Design review of a minibinder against a Gnk2-homologous domain

A tryptophan, the only one in the target, sat among the helix residues that bordered a strand at the binding site. The target was the Gnk2-homologous domain of putative cysteine-rich repeat secretory protein 19 from Arabidopsis thaliana. All structures and outcomes described here were predicted by a structural model, and none was verified by experiment.

Target sequence: PSAKNLIGNSISLEERLHLLNNLTKIAVTKIDKNIEGIKKPVLYAAGEKRLGTKSLYGMVQCSADLSVQGCNECMLYYIVHFQECWESKQGVRVLSRSCNFRYELYPF

Starting binder, 86 residues: MSREEREREIRERLGRILGLDPSGLSPEEFQRAASEVFGRASPAEQERLYEAFERLAREMRDFVIIIVSDGPDRPMIFLVFPDEYN

The two are predicted to dock like this:
Amino acid sequence: PSAKNLIGNSISLEERLHLLNNLTKIAVTKIDKNIEGIKKPVLYAAGEKRLGTKSLYGMVQCSADLSVQGCNECMLYYIVHFQECWESKQGVRVLSRSCNFRYELYPF
Amino acid sequence: MSREEREREIRERLGRILGLDPSGLSPEEFQRAASEVFGRASPAEQERLYEAFERLAREMRDFVIIIVSDGPDRPMIFLVFPDEYN
């Protein structure tokens, strides 16, 4: 394609992993507005990262009933364990019972 | 409650969402057919299917749906059944 594989995949696996890991950290540390004395992480984050002439857009989300540790473990598992399915692809959506993530080369 | 029976049930439920009969298809054949049905759907229909997939994934333990793409068309759907945990 013209830009179908701009440089064989202009956004490396490492850059995609970095974005997803960073968004996971944001999801588990950002606190939703709460009743005084009760703090709940939002368990969701979306963002973008410019990489040369292209941008990578990502999103992570954990089930509202997961702990911080549970969300981290779920995200780590699916980000790392199934890389063979998606590592060469420009876009991915992973949907599981406890967490999901997505990245694309276009805003969503 | 065998692994094969659970995987078959999940394919049957995913097929119901997609309007696709998995009987008589190998797992690989079903996966290709599911990818074709999803890929031919309009963007609005794909969003509705995505929501149905998400509900299915939340209902079924030890089941993951992975949808990948290389550009705007020809998505592929992978069904993953982890053995030892969610």

The binder's first strand, residues 64 to 69, paired through backbone hydrogen bonds with target Q90 to L95. Its side chains met target W86, Y78, F82 and their neighbours, while the binder's third helix covered target R93, L95 and S96. Each design was made from the best one so far, called the template.

The first design, R58A+I67V, kept predicted binding steady, and the template stayed. Binder residue 58 only grazed target R97 as either arginine or alanine. Binder residue 67 kept its hydrogen bond to target R93, a backbone interaction that does not need the extra carbon of isoleucine.

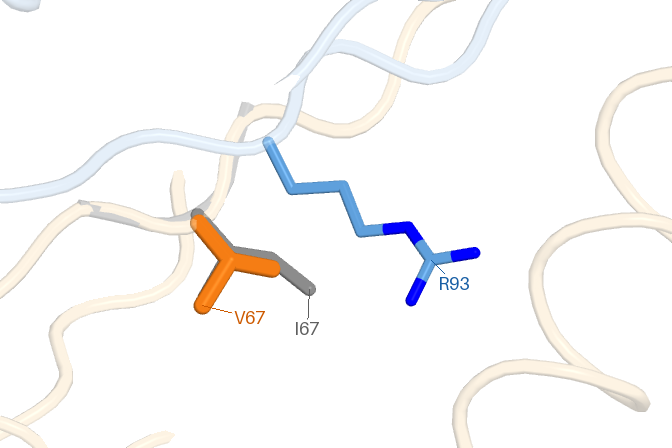
Binder I67V beside target R93, with the old side chain gray, the new one orange and the target blue. Here and below, any dashes link polar atoms that lie close in one sampled model; the description keeps to bonds found in a majority of the models.

In the model, F78H+V80I appeared to be neutral and was not kept. On the binder's second strand, histidine gave up the phenylalanine's faint contact with target C85. Isoleucine lay against target F82 as valine had, exchanging one branched hydrophobic side chain for another.

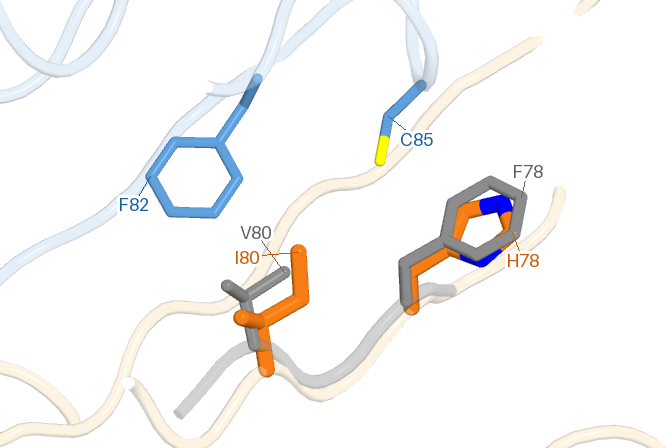
Binder V80I and F78H with target F82 and C85.

Predicted binding after I67V+V68A+F78H improved, and this design became the template. Binder A68 still touched target W86, K89 and V92, binder V67 kept its backbone bond, and binder H78 now rested on target C85. The other two edits had appeared in neutral designs, which suggested that alanine fitted better beside the bulky tryptophan, although V68A was not tested alone.

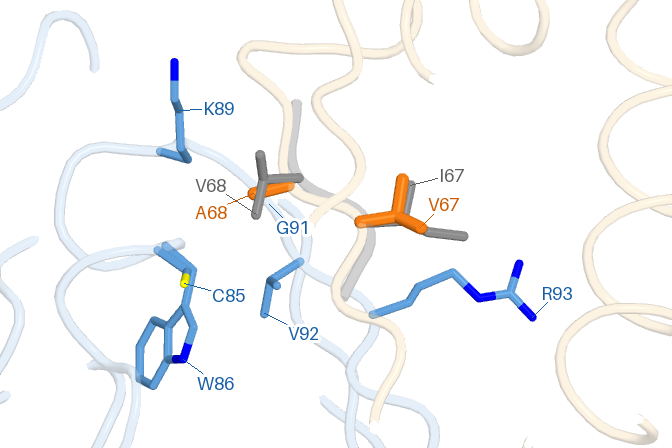
Binder V68A and I67V with target W86, K89, V92 and R93.

Next, F63L+V64L raised predicted binding slightly and was carried forward. Binder V64 had reached only target Y78, whereas leucine also met F82, V94 and S96. Binder loop residue 63 remained peripheral. Fuller coverage of this largely hydrophobic patch was a plausible source of the pair's gain.

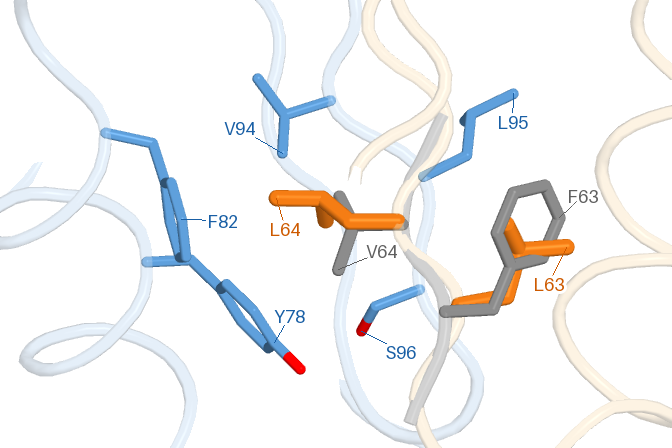
Binder V64L and F63L with target Y78, F82, V94 and S96.

By the calculation, L63F+L64W appeared to compromise binding and was dropped. Binder W64 added contact with target Y77 and a hydrogen bond to target Y78 but lost V94, while binder F63 made little contact. The large, rigid ring may have fitted less well between the target's helix and strand.

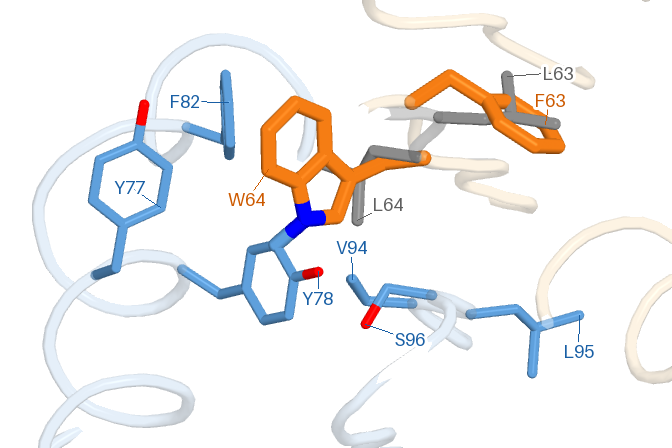
Binder L64W and L63F with target Y77, Y78, F82 and V94.

Modelled binding after L64V+V67I+A68V deteriorated slightly, so the template held. Binder residue 64 drew back to target Y78 alone, while binder residues 67 and 68 kept their partners. Either the shorter reach at 64 or crowding at 68 could have been responsible.

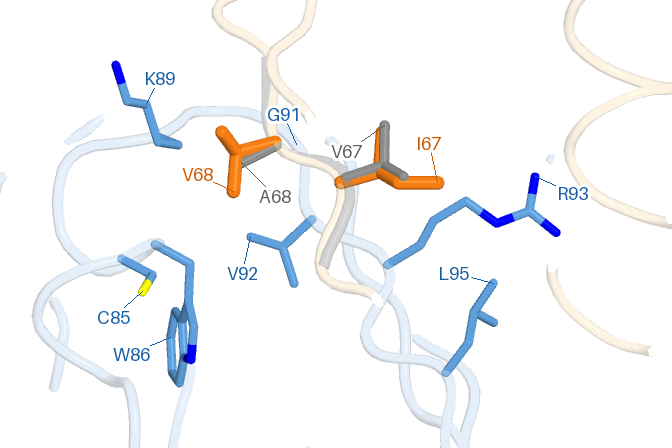
Binder A68V and V67I with target W86, K89, V92 and R93.

The pair E9R+R58A raised computed binding slightly and entered the template. Binder residue 9, in the first helix, had no lasting target contact before or after. Binder R58 had hydrogen bonded to target R97 through the backbone, whereas alanine only brushed it. Removing a positive charge near that arginine may have helped, but R58A had been part of a neutral design, and the contacts did not settle the cause.

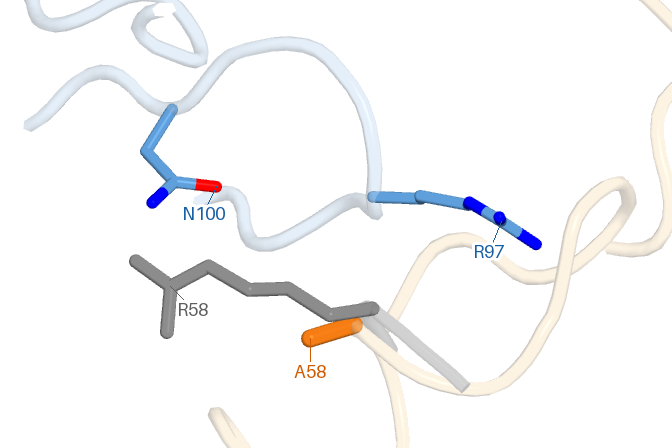
Binder R58A with target R97 and N100.

In the prediction, L64I+V67I+E84Q appeared to weaken binding and was set aside. Binder I64 held target Y78 and F82 but lost V94 and S96. Binder residue 67 kept its backbone bond, and binder loop residue 84 lost a marginal contact with target Y77. The decline could not be assigned to any one edit.

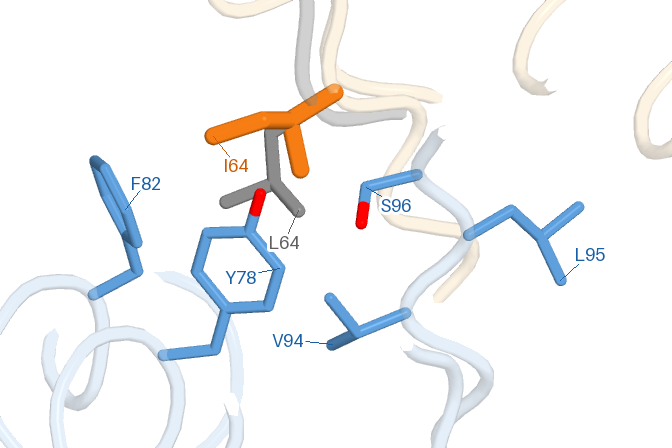
Binder L64I with target Y78, F82, V94 and S96.

Expected binding after M76T+V80I improved, giving a new template. Both edits lay on the binder's second strand, where residue 76 had no stable target contact in either form and residue 80 stayed against target F82. Isoleucine offers an aromatic ring more nonpolar surface than valine does, but V80I had earlier been neutral alongside F78H. The contacts left this gain unexplained.

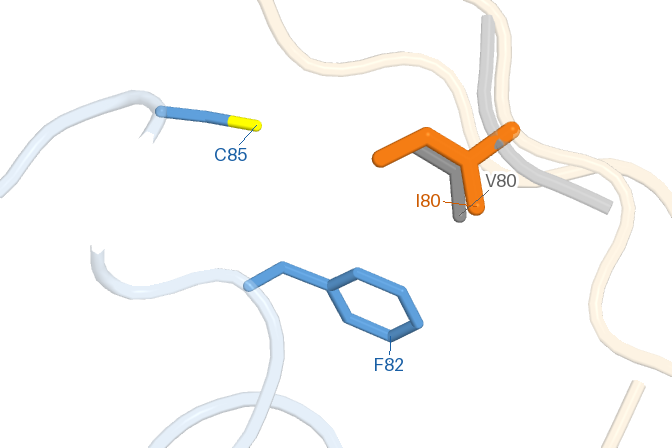
Binder V80I with target F82 and C85.

The design F53M+M60F kept predicted binding level and was not adopted. Binder residue 53, in the third helix, only skimmed target L95 before and after, as binder loop residue 60 did target R97. Neither seemed engaged enough for a hydrophobic swap to matter. Elsewhere, binder L64 lost target V94, while binder E47 gained a salt bridge to target R102.

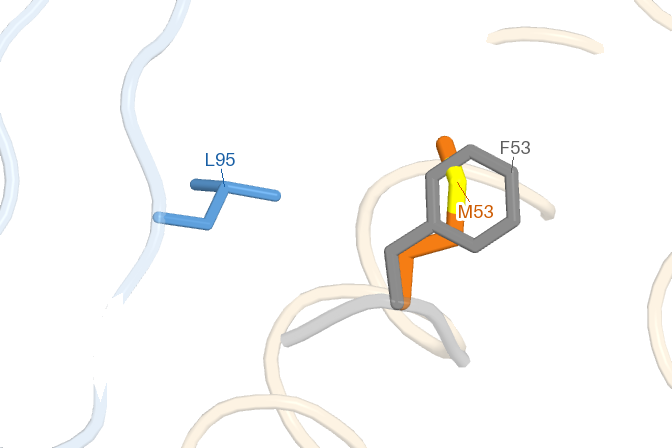
Binder F53M with target L95.

As modelled, Q31E+I80V appeared to be neutral, and the template stood. Binder residue 31, in the second helix, stayed off the interface, and valine at binder position 80 still met target F82. That ring apparently accepted either branched side chain.

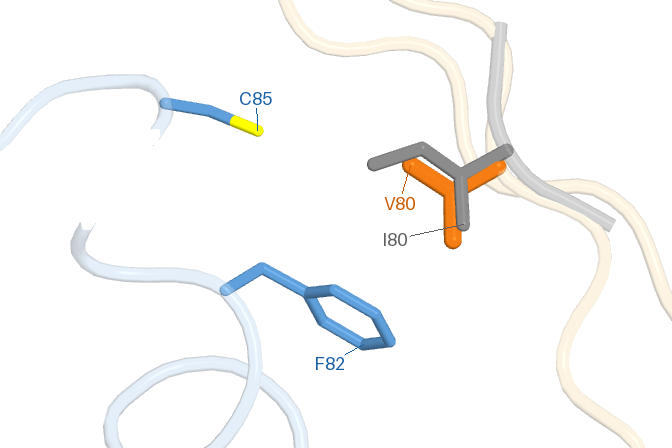
Binder I80V with target F82 and C85.

Predicted binding after L64W+G71I+H78T deteriorated sharply, and the edits were discarded. Binder W64 spread to target C74, Y77 and S96 but left F82. In the binder's loop, I71 traded glycine's backbone hydrogen bond to target Q90 for packing against Q90 and L105, perhaps because isoleucine allows fewer backbone shapes. Binder T78 scarcely reached target C85, and binder A68 lost target W86. Any of these changes could have contributed.

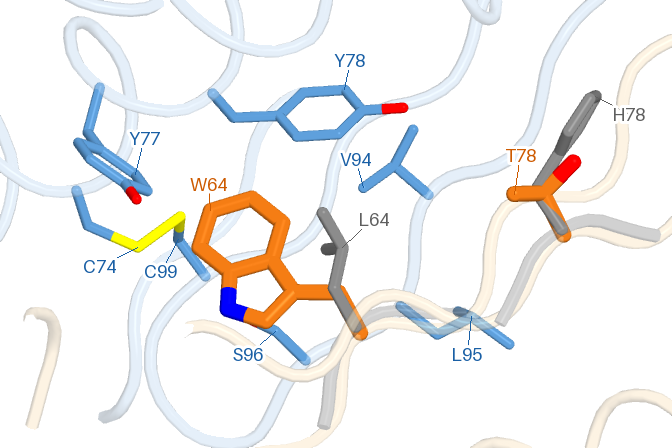
Binder L64W and H78T with target C74, Y77, Y78, V94 and S96.

The pair A68V+I80V lowered predicted binding greatly and was rejected. Both residues kept their partners, but binder L64 lost target V94, binder H78 lost target C85, and binder E47 lost its salt bridge to target R93, which binder E54 took up. Since I80V had been tolerated alongside Q31E, the likelier cause was valine crowding target W86 and shifting the interface. The earlier design containing A68V had suffered only slightly, so any such penalty depended on context.

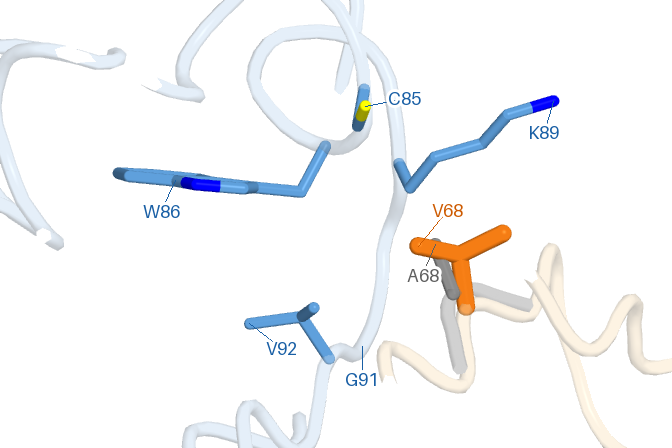
Binder A68V with target C85, W86, K89 and V92.

In the model, L49R+L64I appeared to leave binding comparable, and the template was unchanged. Binder residue 49, in the third helix, made no persistent target contact in either form. Binder I64 kept target Y78 and F82 and lost V94. This suggested that the V94 contact was dispensable here, and that isoleucine alone might not explain the earlier decline with L64I+V67I+E84Q.

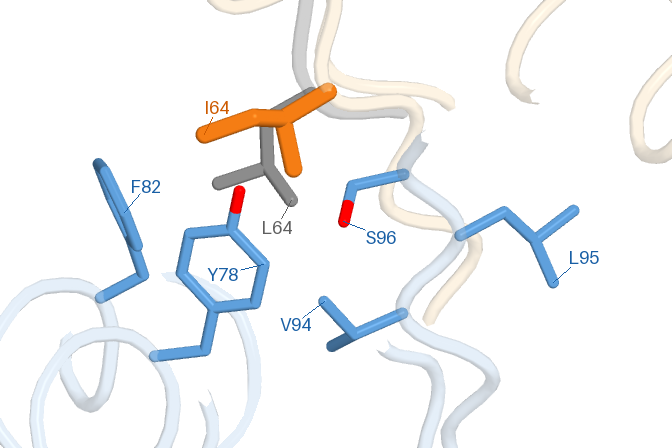
Binder L64I with target Y78, F82 and V94.

The best design overall was the template produced by M76T+V80I. It carried E9R+R58A+F63L+V64L+I67V+V68A+M76T+F78H+V80I, had a confidently modelled interface, and was predicted to bind far better than the start.

Final sequence: MSREERERRIRERLGRILGLDPSGLSPEEFQRAASEVFGRASPAEQERLYEAFERLAAEMRDLLIIVASDGPDRPTIHLIFPDEYN

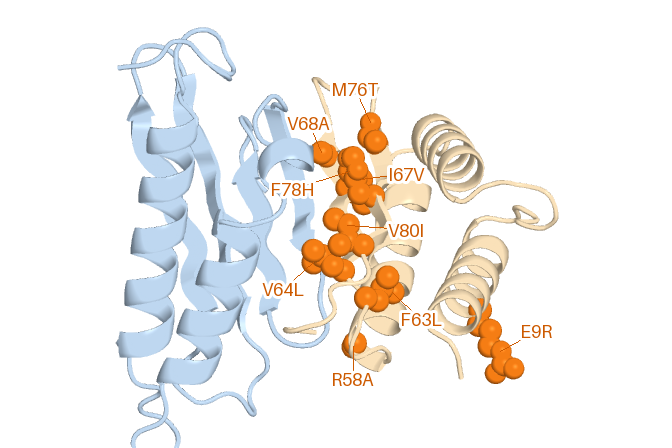
The final complex, with the target pale blue, the binder pale orange and side chains that differ from the start as orange spheres.

The predictions favored a binder strand paired with the target's strand, with backbone bonds from binder I65, V67 and S69 to target L95, R93, G91 and Q90, and another from binder G71 to target Q90. Binder I66 lay among target F82, C85, W86 and V94, while binder E47 and Y50 held target R93 by charge and packing. Those three binder residues were never varied, so their roles were inferred from contacts alone.

Among the edited binder positions, the predictions favored a small alanine at 68 beside target W86 and a medium aliphatic side chain at 64 across target Y78 and F82, most dependably leucine. Either valine or isoleucine served at binder position 80 against target F82, and histidine at binder position 78 could rest on target C85. Designs fared worse with tryptophan at 64, with valine restored at 68, or with isoleucine at 71 and threonine at 78, though these edits always came with others. The modelled site seemed to reward side chains sized to fit beside its aromatic residues more than it rewarded added bulk.